A phenylalanine juts from a strand of the target, a DUF4157 domain-containing protein from Cyanobacteriota, into a site where nonpolar and charged side chains lie close together. The binder is a 74-residue helical miniprotein. Every structure and outcome described here is computed rather than measured.

Target sequence: MPLVRSLRQAGYTVLFAKPPVQGAYGATNARKKMVWLAPITVELGIARQALIHEAVHAAQGCPKGKLTTIGWSYGLLPVVEREMKGVLYRNYPHAKHDVEREAFMMQGHPKAFELIAAALKQRCR

Starting binder: SNKEDPYEQNKETLEYFEEEVEKDKEKGLKRAKRFLKGLEKLMKDEDFSDLFDEEPIQELKKELKKLVKKVESQ

A model of the two together, with the target as the first chain:
Amino acid sequence: MPLVRSLRQAGYTVLFAKPPVQGAYGATNARKKMVWLAPITVELGIARQALIHEAVHAAQGCPKGKLTTIGWSYGLLPVVEREMKGVLYRNYPHAKHDVEREAFMMQGHPKAFELIAAALKQRCR
Amino acid sequence: SNKEDPYEQNKETLEYFEEEVEKDKEKGLKRAKRFLKGLEKLMKDEDFSDLFDEEPIQELKKELKKLVKKVESQ
Repeated sequence: MPLVRSLRQAGYTVLFAKPPVQGAYGATNARKKMVWLAPITVELGIARQALIHEAVHAAQGCPKGKLTTIGWSYGLLPVVEREMKGVLYRNYPHAKHDVEREAFMMQGHPKAFELIAAALKQRCR
Repeated sequence: SNKEDPYEQNKETLEYFEEEVEKDKEKGLKRAKRFLKGLEKLMKDEDFSDLFDEEPIQELKKELKKLVKKVESQ
């Protein structure tokens, strides 16, 4: 199931465009139901990972626009966990770590599209 | 708004690569080719095709190919 289609069925507008946050690879505005995938992610070879990341936030923001955790439990590969820990420490206030952890966790998940699509369907009525 | 206009975003992307080629032909060309290759791969990816089958993205690919061809002929 195409992830972009799942996002659109959940009411999101998906844009291949520079996000409103400078320097971001993607963005999700759950209140406005908008997802951006920055063009630079194509050059960097990370478009899939960036889209997965933002799609997790899209699901977390349903139904009311405030991000709440989905509650997945999934072990990360050690190298991914190490990189994730560094990114969270440098770039996010501690209060956002739970929601960001879920997004980074799904980037390496073999069933990410299926799990996110299910969460979107359940939460974004 | 201009931020949500896919054709305006295309213009910014194309200008970016034009500037990179002007600064360093060899490096700029390599980066533009990497972007184009990545774009073509995603356009064939079933998970992304709904995003990249739209006319603005097809036009970006076309314009970037023209840029690459022009630079390679210099």

That phenylalanine is the target's F16. Changes are always in the binder, and each candidate is compared with the parent sequence, the best design so far.

The first candidate is I57E, in helix 3, where isoleucine rests on target F16. The predicted effect is unfavorable, and no reliable binding pose emerges. A carboxylate is probably a poor partner for an aromatic face.

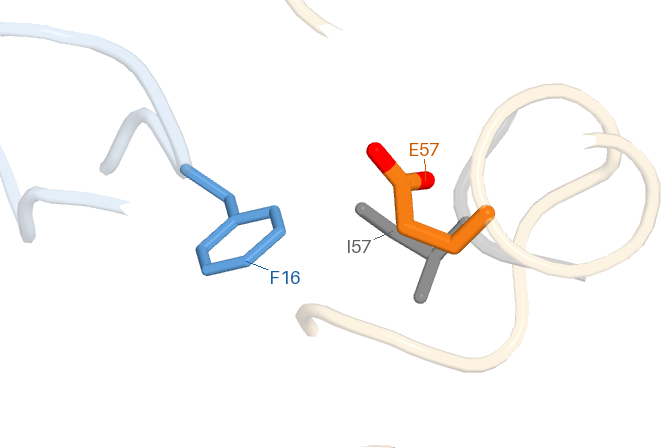
I57E beside target F16, with the old side chain gray, the new one orange and target residues blue. Dashes in these pictures mark polar contacts in a single prediction; only those that persist from model to model count as bonds in the text.

K3R/F48Y alters two loop residues: K3 grazes target A17, and F48 lies against target A47, R48 and L51. Predicted affinity is severely compromised, with no dependable pose. Burying a hydroxyl may be costly, but the pair does not isolate it.

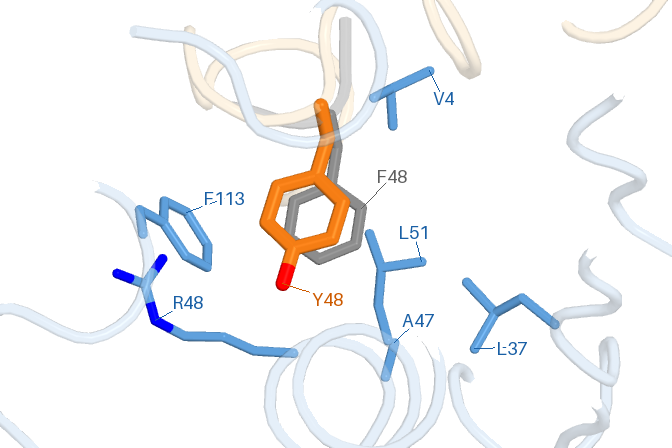
F48Y among target V4, L37, A47, R48, L51 and F113.

R31I/F52I replaces a helix 2 arginine that lies along target E43 and forms a salt bridge with it, and a loop phenylalanine touching target F16. The pair is predicted to hinder binding greatly, and its placement is uncertain. Losing the charge, the ring or both could be responsible.

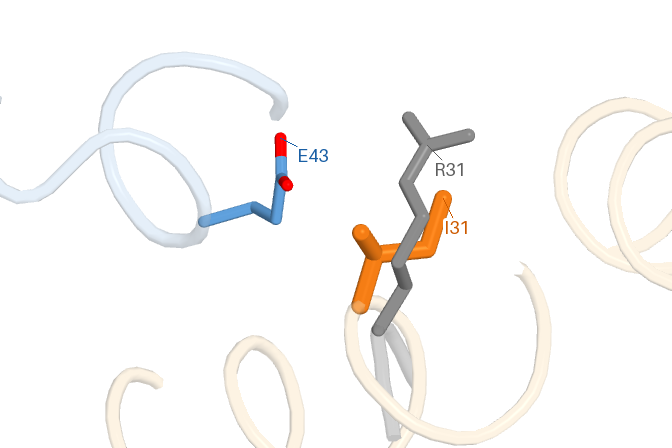
R31I beside target E43.

L60P changes a helix 3 leucine that only brushes target F16. The modelled interface is likely worse than that of the parent sequence, with no settled pose. Since the contact is marginal, distortion of the helix by proline is the likelier cause.

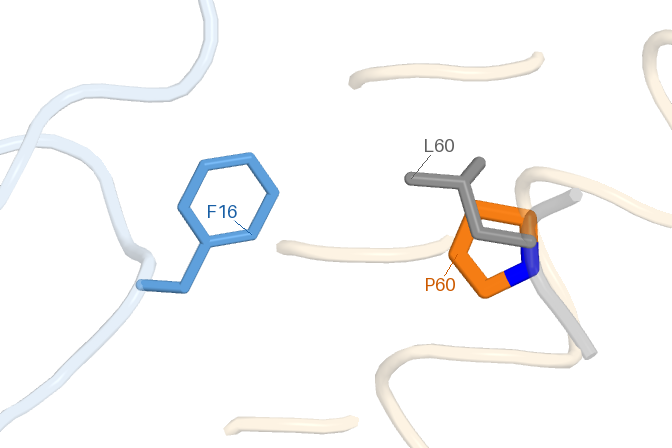
L60P, laid onto the parent's pose, near target F16.

R31I/D45N alters two salt bridge partners: R31 pairs with target E43, and loop residue D45 with target R48. The prediction is unfavorable, and the binder cannot be placed reliably. Both charges disappear together, so neither can be blamed alone.

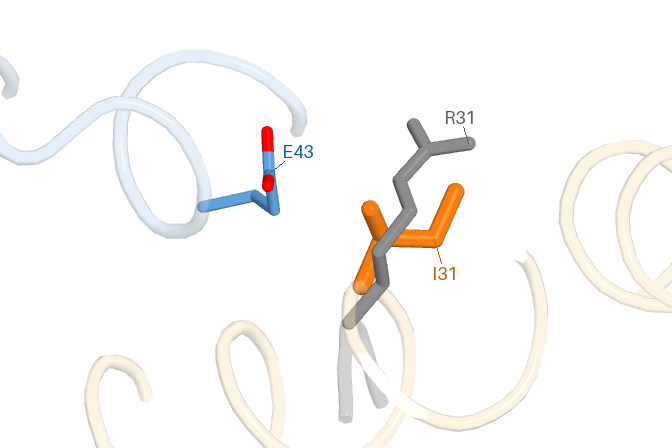
R31I next to target E43.

In R34K/L39Y, both in helix 2, the arginine forms a salt bridge with target E43 and the leucine touches target F16. Computed affinity is badly compromised, without a trustworthy pose. Tyrosine may crowd F16, or lysine may reach E43 less well.

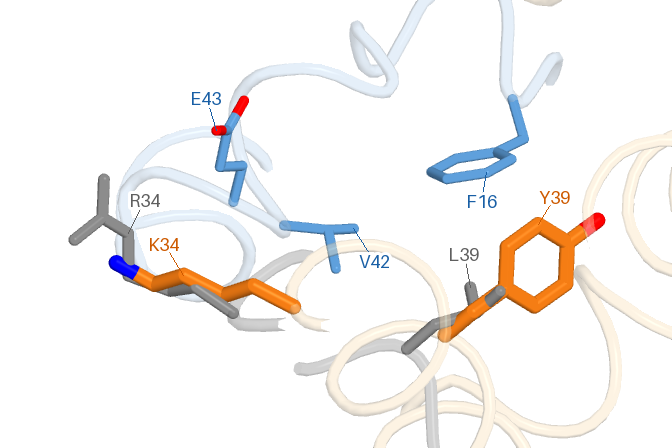
R34K/L39Y with target F16, V42 and E43.

F35Y/E54Y changes a helix 2 ring nestled against target P39, V42 and E43, and a helix 3 glutamate paired with target R8. It is expected to hinder binding strongly, and no clear pose results. Plausible costs are a hydroxyl in a snug nonpolar spot and a forfeited salt bridge.

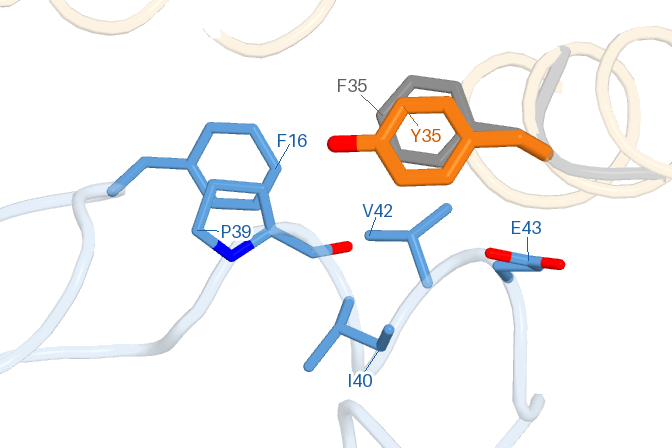
F35Y, laid onto the parent's pose, with target F16, P39, I40, V42 and E43.

Next is L42Q/I57K. L42, in helix 2, contacts target V42 and A47, while I57 meets target F16. The predicted interface is far worse than the parent's, and the pose is unresolved. Both changes put polar groups on greasy surfaces, which probably explains the loss.

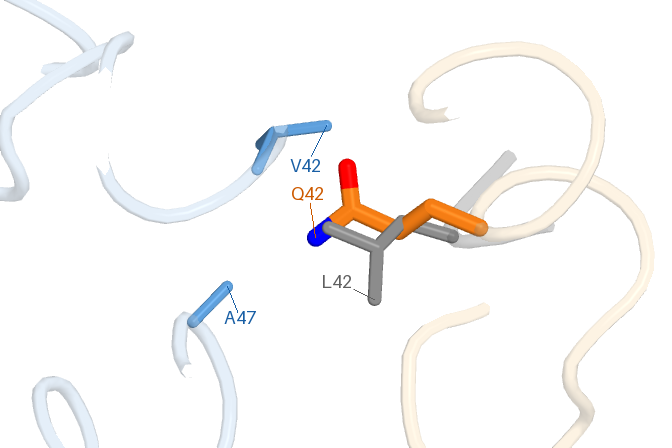
L42Q facing target V42 and A47.

R31K revisits the arginine that leans on target E43 and pairs with its charge. The predicted effect is highly favorable, and this becomes the parent sequence. Lysine still lies against E43 but loses the salt bridge. Elsewhere, binder Y16 gains a hydrogen bond to E43, binder L39 reaches target V42, and binder D47 hydrogen-bonds to the backbone of target L3. The slimmer side chain may let the whole binder settle better.

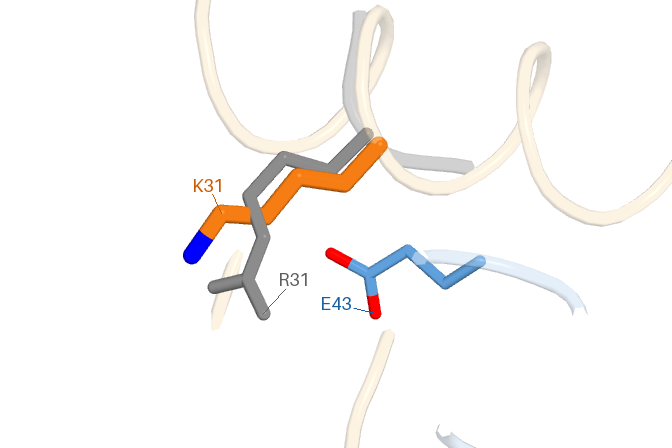
R31K beside target E43.

F48N/L60I changes the loop phenylalanine, now against target L37, A47, R48 and L51, and the leucine skimming target F16. Modelled affinity is heavily compromised, with no convincing pose. Small, polar asparagine probably leaves the ring's pocket unfilled, though L60I may contribute.

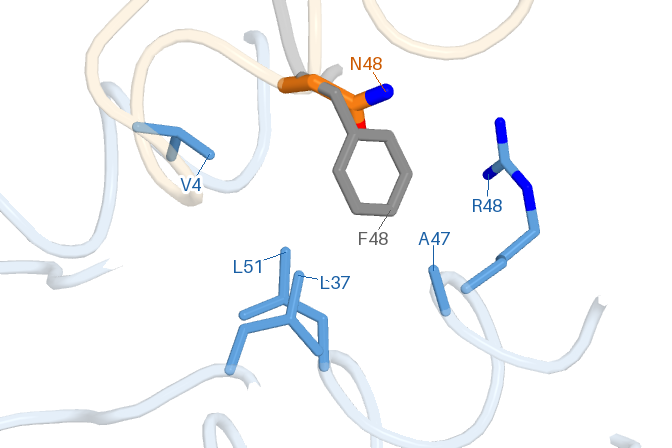
F48N, laid onto the parent's pose, with target V4, L37, A47, R48 and L51.

I57M returns to the isoleucine on target F16. For this binder, it is predicted to hinder binding. Methionine keeps that contact, but binder L39 loses target F16 and V42, and binder Y16 loses its hydrogen bond to target E43. Nonpolar character seems insufficient here, and isoleucine's compact, branched shape may matter too.

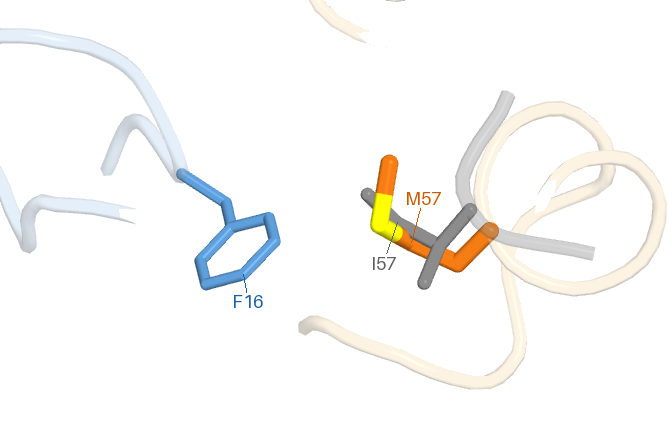
I57M against target F16.

F48Y is now tried alone, at the ring held by target L37, A47, R48 and L51. The computed interface is likely much worse than the parent's, and no reliable pose is found. One added hydroxyl is enough, suggesting that the pocket lacks room or a polar partner for it.

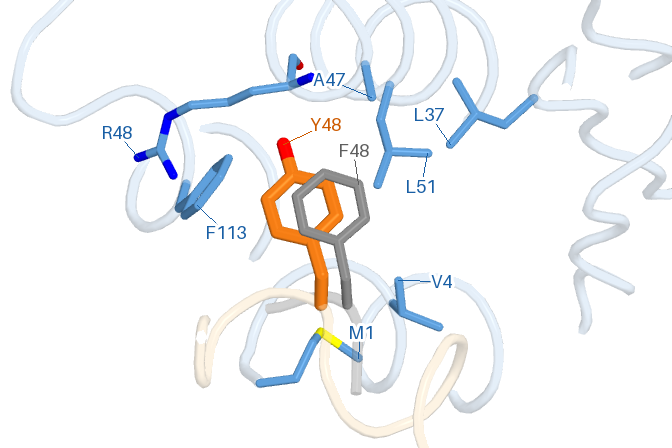
F48Y among target M1, V4, L37, A47, R48, L51 and F113.

E46R/L51E changes two loop residues: E46 touches target P2, and binder L51 covers target V4, V14 and F16. The prediction is very unfavorable, with an uncertain pose. Burying glutamate is a likely cost, and the new arginine may also be repelled by nearby target arginines.

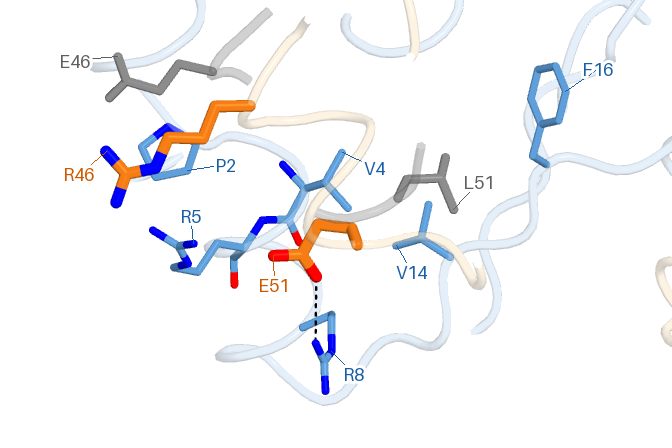
E46R/L51E with target P2, V4, R5, R8, V14 and F16.

In K31Y/D50E, the lysine rests on target E43, while the loop aspartate touches target V4, forms a salt bridge with R5 and has a backbone hydrogen bond to R8. Predicted affinity is essentially unaltered, and the parent sequence stays. Y31 still meets E43, and E50 keeps both polar links while leaning on R5 instead of V4. Binder Y16 trades its E43 hydrogen bond for contact with target I40, binder R34 settles against E43, and binder L39 loses target F16 and V42. Gains and losses may cancel, and position 31 apparently can do without a positive charge.

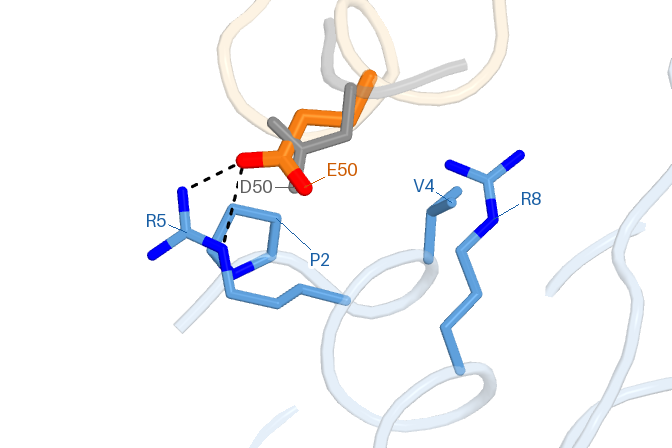
D50E with target P2, V4, R5 and R8.

E4Y/Q9E changes a loop glutamate touching target L15 and M34, and a helix 1 glutamine that contacts target A17 and P39 and hydrogen-bonds to the K18 backbone. The pair is predicted to help binding and is carried forward. Y4 lies on target L15 and A17 and hydrogen-bonds to the F16 backbone, while E9 keeps A17 and the K18 bond but loses P39. The ring may suit this nonpolar strand better than glutamate, though the credit cannot be divided.

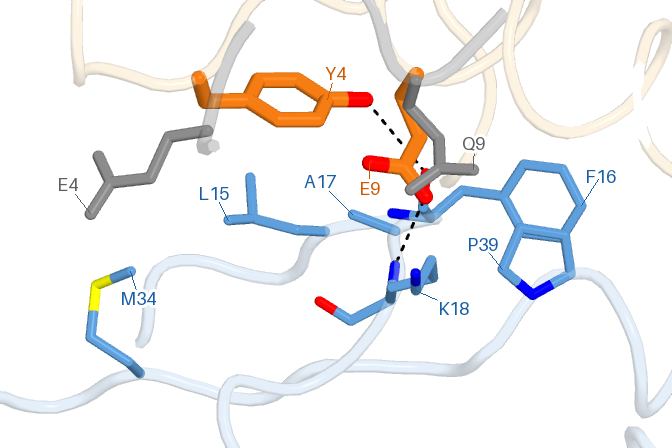
E4Y/Q9E with target L15, F16, A17, K18, M34 and P39.

L14I/D47N combines a helix 1 leucine lacking steady target contact with a loop aspartate that pairs with target R48 and touches F113. The modelled interface is likely better than the parent's, so both changes are kept. I14 still makes no steady contact. N47 gives up the salt bridge but touches target L3 and F113, hydrogen-bonds to the L3 backbone, and bonds backbone to backbone with target V4. Binder R34 gains a hydrogen bond to the target's E43 backbone, binder F48 trades target A47 for F113, and binder L42 loses target V42. A neutral amide may fit the target's N-terminal segment better, although L14I could act indirectly.

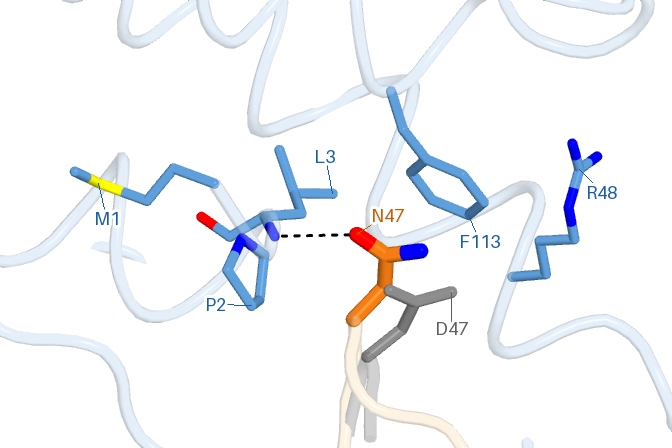
D47N with target M1, P2, L3, R48 and F113.

N47K/L51I changes that asparagine, anchored to target L3, V4 and F113, and the binder leucine on target V14, L15 and F16. The predicted effect is unfavorable. K47 retains only F113, whereas I51 adds target V4 and L37. Binder L42 regains target V42, binder F48 swaps target F113 for L37 and A47, and binder R34 loses its bond to the E43 backbone. The extra nonpolar contact apparently fails to repay the lost hydrogen bonds.

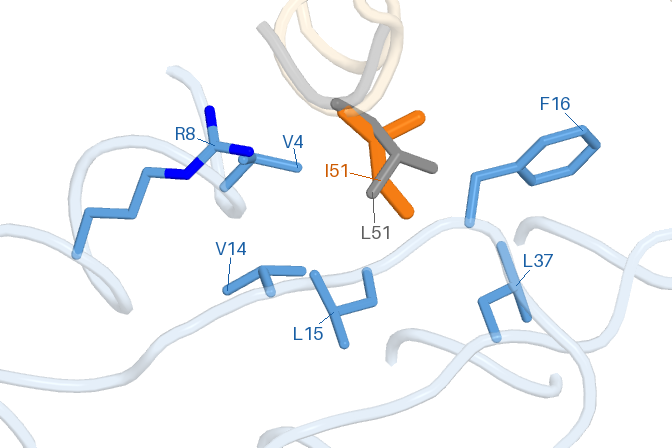
L51I with target V4, R8, V14, L15, F16 and L37.

The best design carries E4Y/Q9E/L14I/R31K/D47N. It has a confidently modelled interface and is predicted to bind far better than the starting binder.

Final binder: SNKYDPYEENKETIEYFEEEVEKDKEKGLKKAKRFLKGLEKLMKDENFSDLFDEEPIQELKKELKKLVKKVESQ

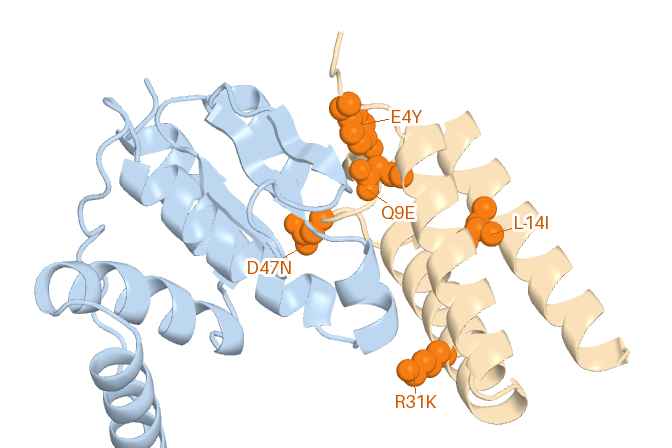
The final complex, with the target pale blue, the binder pale orange and side chains that differ from the start as orange spheres.

The predictions favor a nonpolar cover for target F16, supplied by binder L51, F52 and I57, with isoleucine preferred over methionine or glutamate at 57. They also favor phenylalanine at binder 48, against target R48, L51 and F113, and retain it at binder 35, against target P39, V42 and E43.

Around this core, the best design sets lysine at 31 and arginine at 34 against target E43, and acids at 12 and 50 against target K18 and R5. Tyrosine at 4 lies along the target's strand, and asparagine at 47 engages the backbone of target L3 and V4, although each arrived with a second change. The predictions argue against charged or polar groups on the nonpolar patches, a hydroxyl at 48 and proline in helix 3. Nor do they reward every salt bridge, since those at binder 31 and 47 both vanish in favored candidates.